# Shaping an antibody against ribosomal protein uL24

A lone histidine sits on a loop, among strands rich in glycine and acidic side chains, with a methionine close by. This is our site on uL24, a protein of the large ribosomal subunit, here from Methanomicrobiales.

The target sequence: MVRIVSKQPRKQRKARYNAPNHTRGRFLSAALSPELRGKYNSRRTRVVKGDTVKVLRGDFAGDEGVVDAVDMKACRLVVHGVMVTKADGTEVPRPVDPSNVQITKLNLKDKLREERLGGGA

Our starting antibody Fv: VH: EVQLQQSGAELVKPGASVKLSCKASGYTSTLKRIYWVKQRPGQGPEWIGEINIDNGKTKFNEKFKSKATLTVDKSSSTAYIQLSSLTSEDSAVYYCSSPDTERSTIWRLDYWGQGTTLTVSS VL: DVVMTQTPKFLLVSAGDRVTITCKASQSIKKFLAWYQQKPGQSPKLLIYYASDRHTGVPDRFTGSGYGTDFTFTISAVQAEDLAVYFCQQLYTRRLTFGGGTKLEIK

Computed backbone of the complex, before any changes:
Amino acid sequence: MVRIVSKQPRKQRKARYNAPNHTRGRFLSAALSPELRGKYNSRRTRVVKGDTVKVLRGDFAGDEGVVDAVDMKACRLVVHGVMVTKADGTEVPRPVDPSNVQITKLNLKDKLREERLGGGA
Amino acid sequence: EVQLQQSGAELVKPGASVKLSCKASGYTSTLKRIYWVKQRPGQGPEWIGEINIDNGKTKFNEKFKSKATLTVDKSSSTAYIQLSSLTSEDSAVYYCSSPDTERSTIWRLDYWGQGTTLTVSS
Amino acid sequence: DVVMTQTPKFLLVSAGDRVTITCKASQSIKKFLAWYQQKPGQSPKLLIYYASDRHTGVPDRFTGSGYGTDFTFTISAVQAEDLAVYFCQQLYTRRLTFGGGTKLEIK
């Protein structure tokens, strides 16, 4: 019997994509840098567009980039410059799991975000 | 404000090697990477490669991977490019450059050294 | 790599003329494009980023536009001090690539 049959994969994808947004926020959290942890009384926060993150693992480990997009449905980040080159030379984004990044600068255009972090700054 | 001060002009013979420097001063805490760019007269700039100041990790344009070696001395805030097996094709102005990670989006080159002219006499 | 094709290579104009320079990318780079000015004997200076955003201190006569693959840089009324080489740079990938440059001379 082929293991790839019929376990309702489209329903599994639909249920994940229909999850409430507050539940998805857990999957989009990333660790704060040590400097940010000291400044804000938090170890993690939800990543938003405009944050600067450092990739911790994989081929891009050590690289920093601004978050260009947050894919709420896939629970992945598009980090600027994190790309793969296809055989024809085309550069395409490689989505990054938030568990593999550390936030090094916060986008604080939303003042409520800073309040939620408990930041004194 | 960051300043990138490059070493002086070089006149070298074909087949030799040369090492050029780029010293950063000012608010250097905003620098994470130094980029090296080659520019020949009448041609557009060419990216040679980059070096991460904190860990020395490099990335190269494949065209220059066997030509150039990038290093950094973190204690002096100085980046270096060594060019080997020089030919007349290596005669150019070489720039170091860097984005400002505090104000900028990545890879717009906010800071430029004054350039070092390399002449390979043929 | 993303190939940047810049035209024209050379312009000779009179003061007050409108100048238009184009860059075409080999794939979509969205809005991630910068323009630089390089005056004779000087290092490049950033003018425009994100296709249309002026860098601090850049006069209003310098404008940029475009999205995707086709980008335009315009000087609305050229002044004598604008004599320079202009070039674009894509900001889409770490593997930096530049246009070939446009030399602007003023009669």

Binder residues are marked HC for heavy chain or LC for light chain, and unmarked ones belong to the target. Numbering is sequential along each chain. Nothing here is measured; structures and outcomes alike are computed. Each step edits the best design so far, which we call the template.

## 1. LC Phe32 to Leu, LC Tyr92 to Arg

We change LC Phe32 to Leu and LC Tyr92 to Arg, and predicted affinity is far lower. In the template, the first ring, in CDR-L1, rests against His80, and the second, in CDR-L3, against Met83. The variant has no reliable placement on the target. Lost aromatic packing is a plausible cause, though we cannot separate the edits.

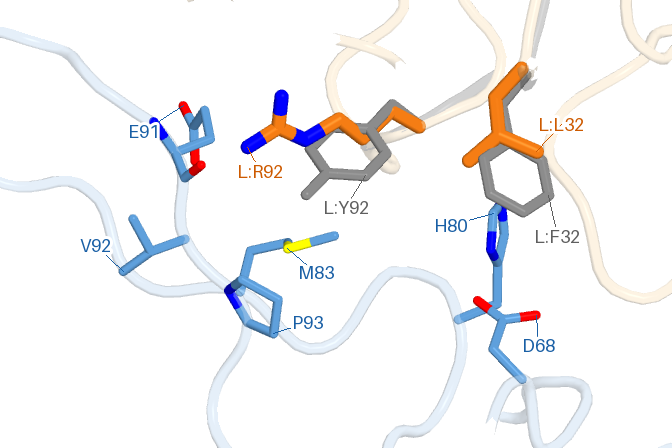
LC Phe32 to Leu and LC Tyr92 to Arg, overlaid on the template's pose near His80 and Met83, with old side chains gray, new ones orange and target residues blue. These views use one predicted model apiece and draw its polar contacts as dashes; the text counts only contacts that most of the models share.

## 2. HC Ser104 to Tyr

With HC Ser104 to Tyr, computed binding goes down sharply. This CDR-H3 serine has no steady partner, so lost contacts do not explain the result, and the variant's pose is uncertain. Perhaps the loop accommodates a large ring poorly. The serine stays.

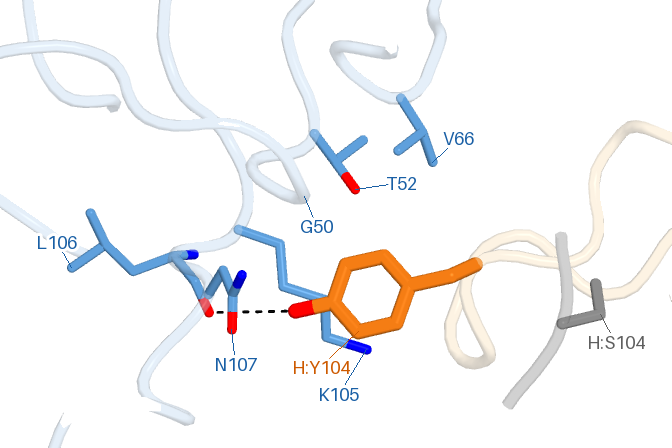
HC Ser104 to Tyr, with Thr52, Val66 and Lys105.

## 3. HC Trp107 to Leu

HC Trp107 to Leu is predicted to be advantageous. The CDR-H3 tryptophan lies against His80 and Gly81, while leucine keeps only His80. Elsewhere, HC Arg33 gains a hydrogen bond to the Gly62 backbone, and LC Val2 meets Glu91. A smaller hydrophobic side chain may let the surrounding loops settle better. This becomes the template.

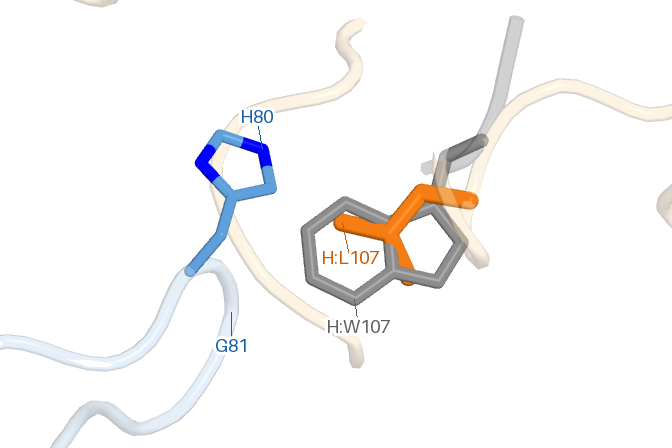
HC Trp107 to Leu, with His80 and Gly81.

## 4. LC Tyr92 to Leu

Now take LC Tyr92 to Leu: the design is predicted to bind far more weakly. Tyrosine leans on Met83, and with leucine no dependable pose emerges. Leucine is ordinarily a reasonable partner for methionine, so hydrophobicity alone seems insufficient here. We keep the tyrosine.

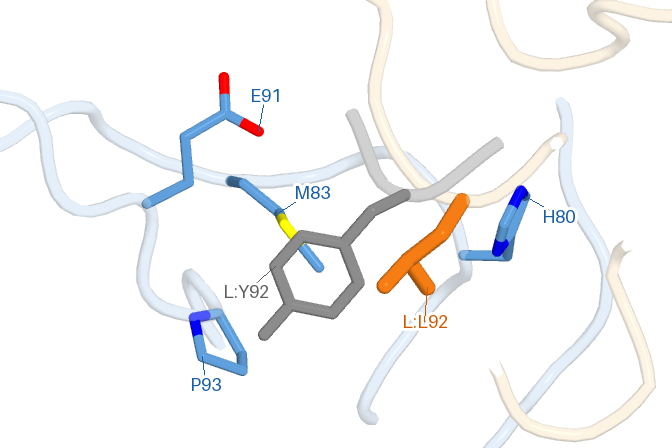
LC Tyr92 to Leu, with His80, Met83 and Glu91.

## 5. HC Asn52 to Asp, LC Tyr92 to Asp

For HC Asn52 to Asp with LC Tyr92 to Asp, the predicted effect is strongly negative. The CDR-H2 asparagine only grazes Gly62, while the tyrosine contacts Met83. The variant cannot be placed with confidence. Bringing carboxylates to an acidic surface probably compounds the loss of the ring, and neither edit is kept.

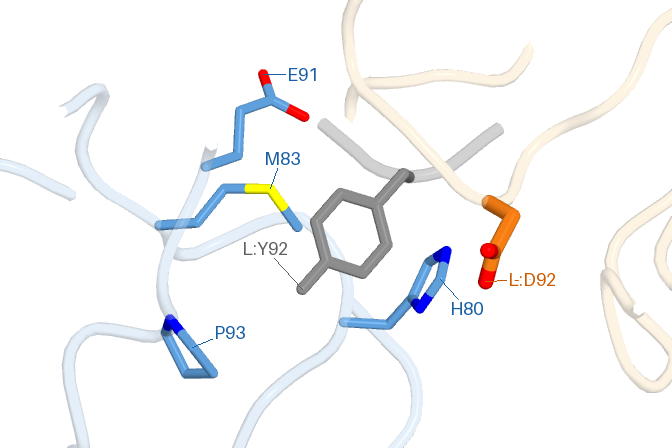
LC Tyr92 to Asp, with His80, Met83 and Glu91.

## 6. HC Glu102 to Ile

HC Glu102 to Ile is predicted to be severely damaging. This CDR-H3 residue has a backbone hydrogen bond with Lys105, and the variant's contacts are unresolved. A branched side chain might disturb the loop, or the negative charge might matter near that lysine. The template stands.

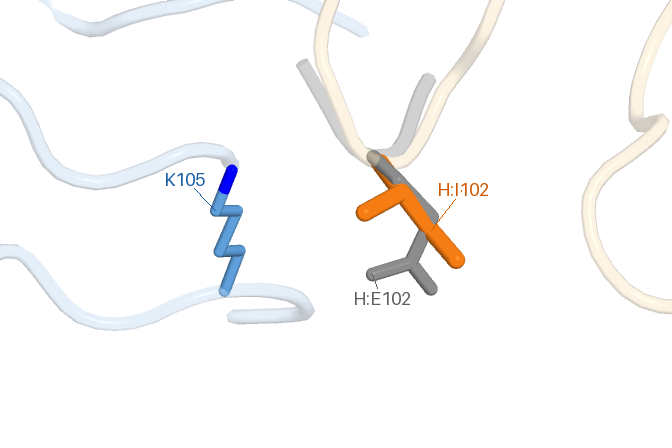
HC Glu102 to Ile, overlaid on the template's pose beside Lys105.

## 7. HC Asp54 to Glu, LC Arg94 to Gly

We pair HC Asp54 to Glu with LC Arg94 to Gly, and computed binding goes up. In CDR-H2, the aspartate has no lasting contact, but glutamate, one carbon longer, forms a salt bridge with Lys54. In CDR-L3, glycine merely brushes Gly81, giving up the arginine's packing, its salt bridge with Asp63 and its hydrogen bond to the Glu64 backbone.

Notice how far the changes spread. Asp68 gains a salt bridge from LC Lys30 and a hydrogen bond from LC Tyr92, and HC Lys57 reaches the Asp59 backbone. Meanwhile HC Lys59 loses Asp63, LC Val2 loses Glu91, and LC Leu91 loses its backbone bond to His80. Either edit could drive the net gain, and both enter the template.

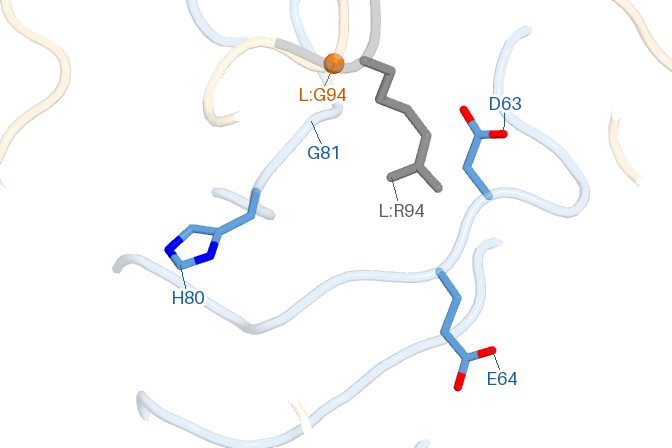
LC Arg94 to Gly, with Asp63, Glu64 and Gly81.

## 8. HC Arg33 to Lys, LC Phe32 to Tyr

After HC Arg33 to Lys and LC Phe32 to Tyr, predicted affinity is lower. The CDR-H1 lysine preserves the salt bridge with Asp63. The new tyrosine stays against His80 and both touches and hydrogen-bonds to Asp68.

However, LC Lys30 and LC Tyr92 lose their bonds to Asp68, and LC Asp1 loses its backbone bond to Glu91. These losses may outweigh the gains, which include LC Leu91 bonding to His80 and LC Thr93 meeting Met83. We set the pair aside.

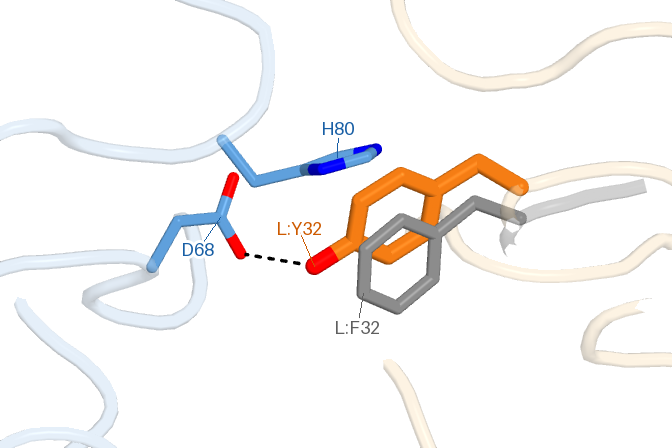
LC Phe32 to Tyr, with Asp68 and His80.

## 9. LC Tyr92 to Leu, LC Gly94 to Arg

Combine LC Tyr92 to Leu with LC Gly94 to Arg, and computed binding goes down steeply. By now the tyrosine nestles against Asp68, His80 and Met83, hydrogen-bonds to Asp68, and pairs its backbone with that of Gly81. Leucine scarcely reaches His80 and Met83, and the restored arginine only skims Asp63 and Gly81.

The binder also shifts, breaking the links from HC Lys57 to Asp59, HC Leu107 to His80 and LC Lys30 to Asp68. The ring may hold the wider interface in register. The template is unchanged.

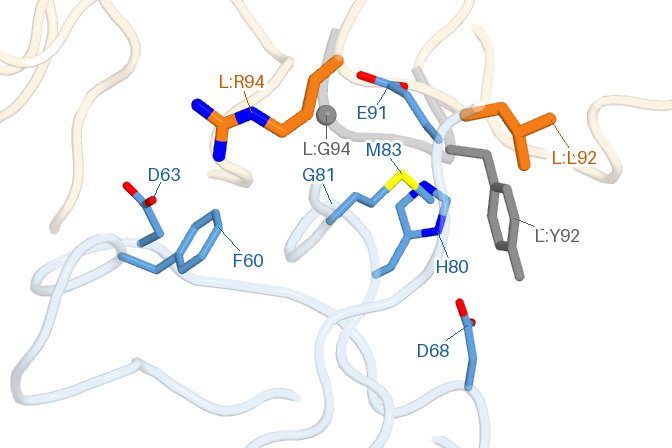
LC Tyr92 to Leu and LC Gly94 to Arg, with Asp63, Asp68, His80, Gly81 and Met83.

## 10. LC Tyr92 to Leu

With LC Tyr92 to Leu alone, predicted affinity is again far lower. In place of the network around Asp68, His80, Gly81 and Met83, we get no trustworthy pose. So this edit does the damage even with LC Gly94 retained, which suggests that the flat ring, its hydroxyl or both matter. Tyrosine remains.

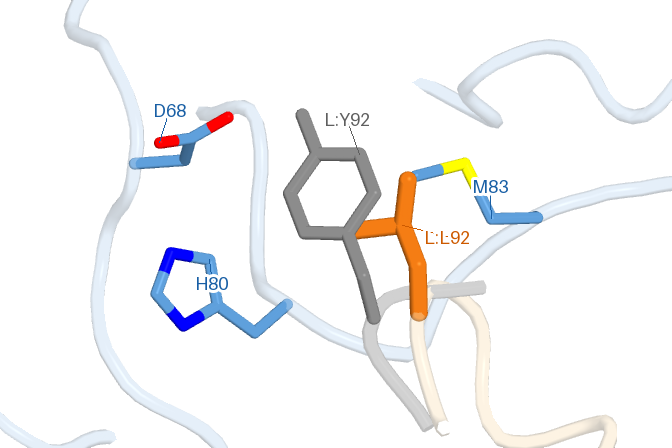
LC Tyr92 to Leu, overlaid on the template's pose near Asp68, His80 and Met83.

## 11. HC Ile106 to Phe, LC Phe32 to Tyr

The design with HC Ile106 to Phe and LC Phe32 to Tyr is predicted to bind more tightly. In CDR-H3, isoleucine touches Gly65, whereas phenylalanine covers Glu64 as well. Glycine leaves a strand's backbone exposed, which plausibly suits a flat ring.

The tyrosine keeps His80 and adds a hydrogen bond to Asp68, this time without displacing that residue's other partners. Neither edit is tested alone, so we credit the pair and carry both forward.

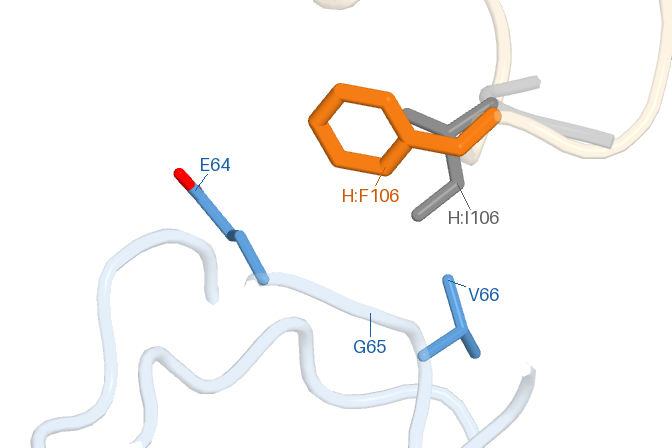
HC Ile106 to Phe, with Glu64, Gly65 and Val66.

## 12. HC Ser104 to Tyr

On this template, HC Ser104 to Tyr has a strongly negative predicted effect. Unlike serine, the ring finds partners, Thr52 and Lys105. Bonds also return from HC Arg33 to Gly62, HC Lys59 to Asp63 and LC Leu91 to His80.

Yet HC Leu107 leaves His80, and LC Lys30 loses its packing and salt bridge with Asp68. The added bulk seems to trade away more valuable contacts, so we keep serine.

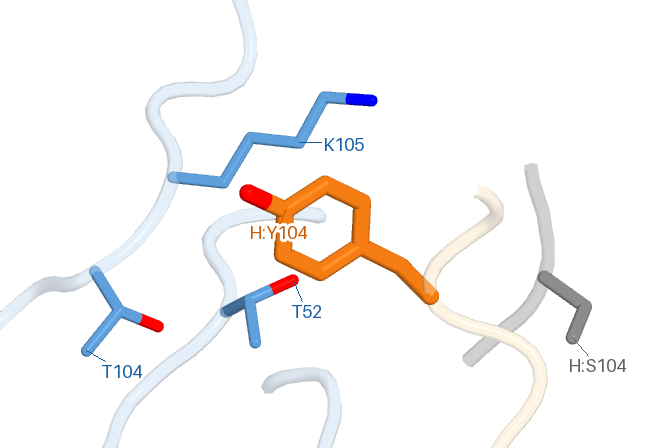
HC Ser104 to Tyr, with the target's Thr52, Thr104 and Lys105.

## 13. HC Lys57 to Ile, HC Phe106 to Lys

Together, HC Lys57 to Ile and HC Phe106 to Lys are predicted to be highly damaging. The template's CDR-H2 lysine bonds to the backbones of Asp59 and Ala61 and forms a salt bridge with Asp63, none of which an isoleucine side chain can do. The other edit removes the ring over Glu64 and Gly65. No clear pose results, either loss could be responsible, and both edits are dropped.

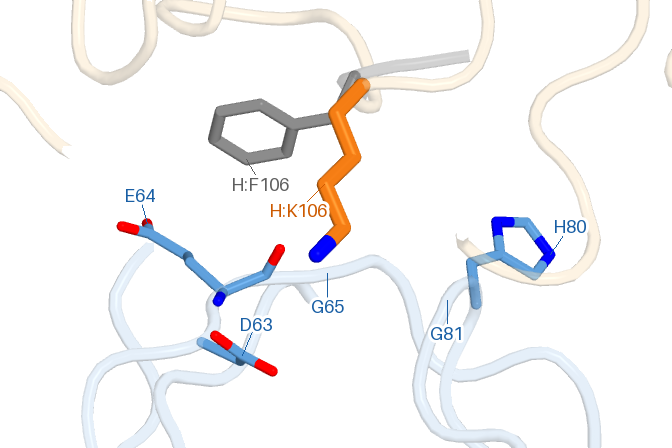
HC Phe106 to Lys, overlaid on the template's pose near Asp63, Glu64 and Gly65.

## 14. HC Arg33 to Leu, LC Tyr92 to Asn

With HC Arg33 to Leu and LC Tyr92 to Asn, the design is predicted to bind much more weakly. The arginine now makes only glancing contact with Asp63 and Glu64, while the tyrosine engages Asp68, His80, Gly81 and Met83. The variant's position is uncertain. Earlier steps make the missing ring our main suspect, although losing a positive charge may contribute. Neither edit is kept.

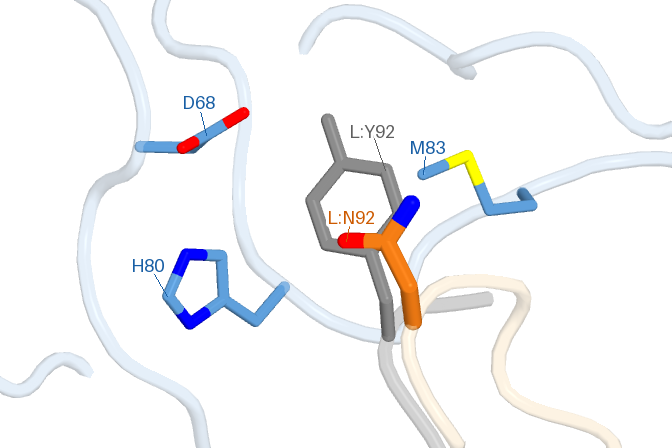
LC Tyr92 to Asn, overlaid on the template's pose near Asp68, His80 and Met83.

## What this target wants

The best design comes from step 11. It carries HC Asp54 to Glu, HC Ile106 to Phe, HC Trp107 to Leu, LC Phe32 to Tyr and LC Arg94 to Gly. Its predicted affinity is far higher than the starting design's, with moderate confidence in the modelled interface.

Its sequence: VH: EVQLQQSGAELVKPGASVKLSCKASGYTSTLKRIYWVKQRPGQGPEWIGEINIENGKTKFNEKFKSKATLTVDKSSSTAYIQLSSLTSEDSAVYYCSSPDTERSTFLRLDYWGQGTTLTVSS VL: DVVMTQTPKFLLVSAGDRVTITCKASQSIKKYLAWYQQKPGQSPKLLIYYASDRHTGVPDRFTGSGYGTDFTFTISAVQAEDLAVYFCQQLYTGRLTFGGGTKLEIK

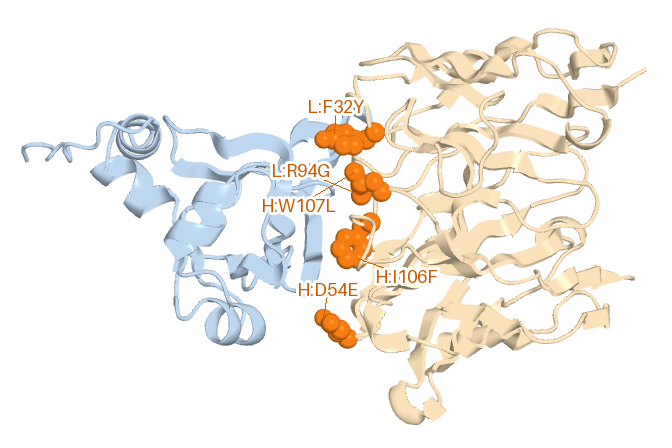
The final complex, with the target pale blue, the binder pale orange and side chains that differ from the start as orange spheres.

The predictions most clearly favor tyrosine at LC 92, where Asp68, His80 and Met83 meet. Beside His80, they prefer leucine to tryptophan at HC 107. Within paired edits, they favor an aromatic ring at HC 106 with tyrosine at LC 32, and a glutamate reaching Lys54 from HC 54 with glycine at LC 94.

The favored design meets the target's acids with lysines: LC Lys30 at Asp68, HC Lys32 at Glu64 and HC Lys57 at Asp63. Backbone hydrogen bonds extend the interface, from HC Glu102 to Lys105 and from LC Asp1 and LC Gln27 to the strand carrying Glu91.

The predictions argue against replacing LC Tyr92, putting a bulky ring at HC 104 or isoleucine at HC 102, and giving up HC Lys57 and HC Phe106 together. They also disfavor new contacts that come at the expense of the network around Asp68 and His80.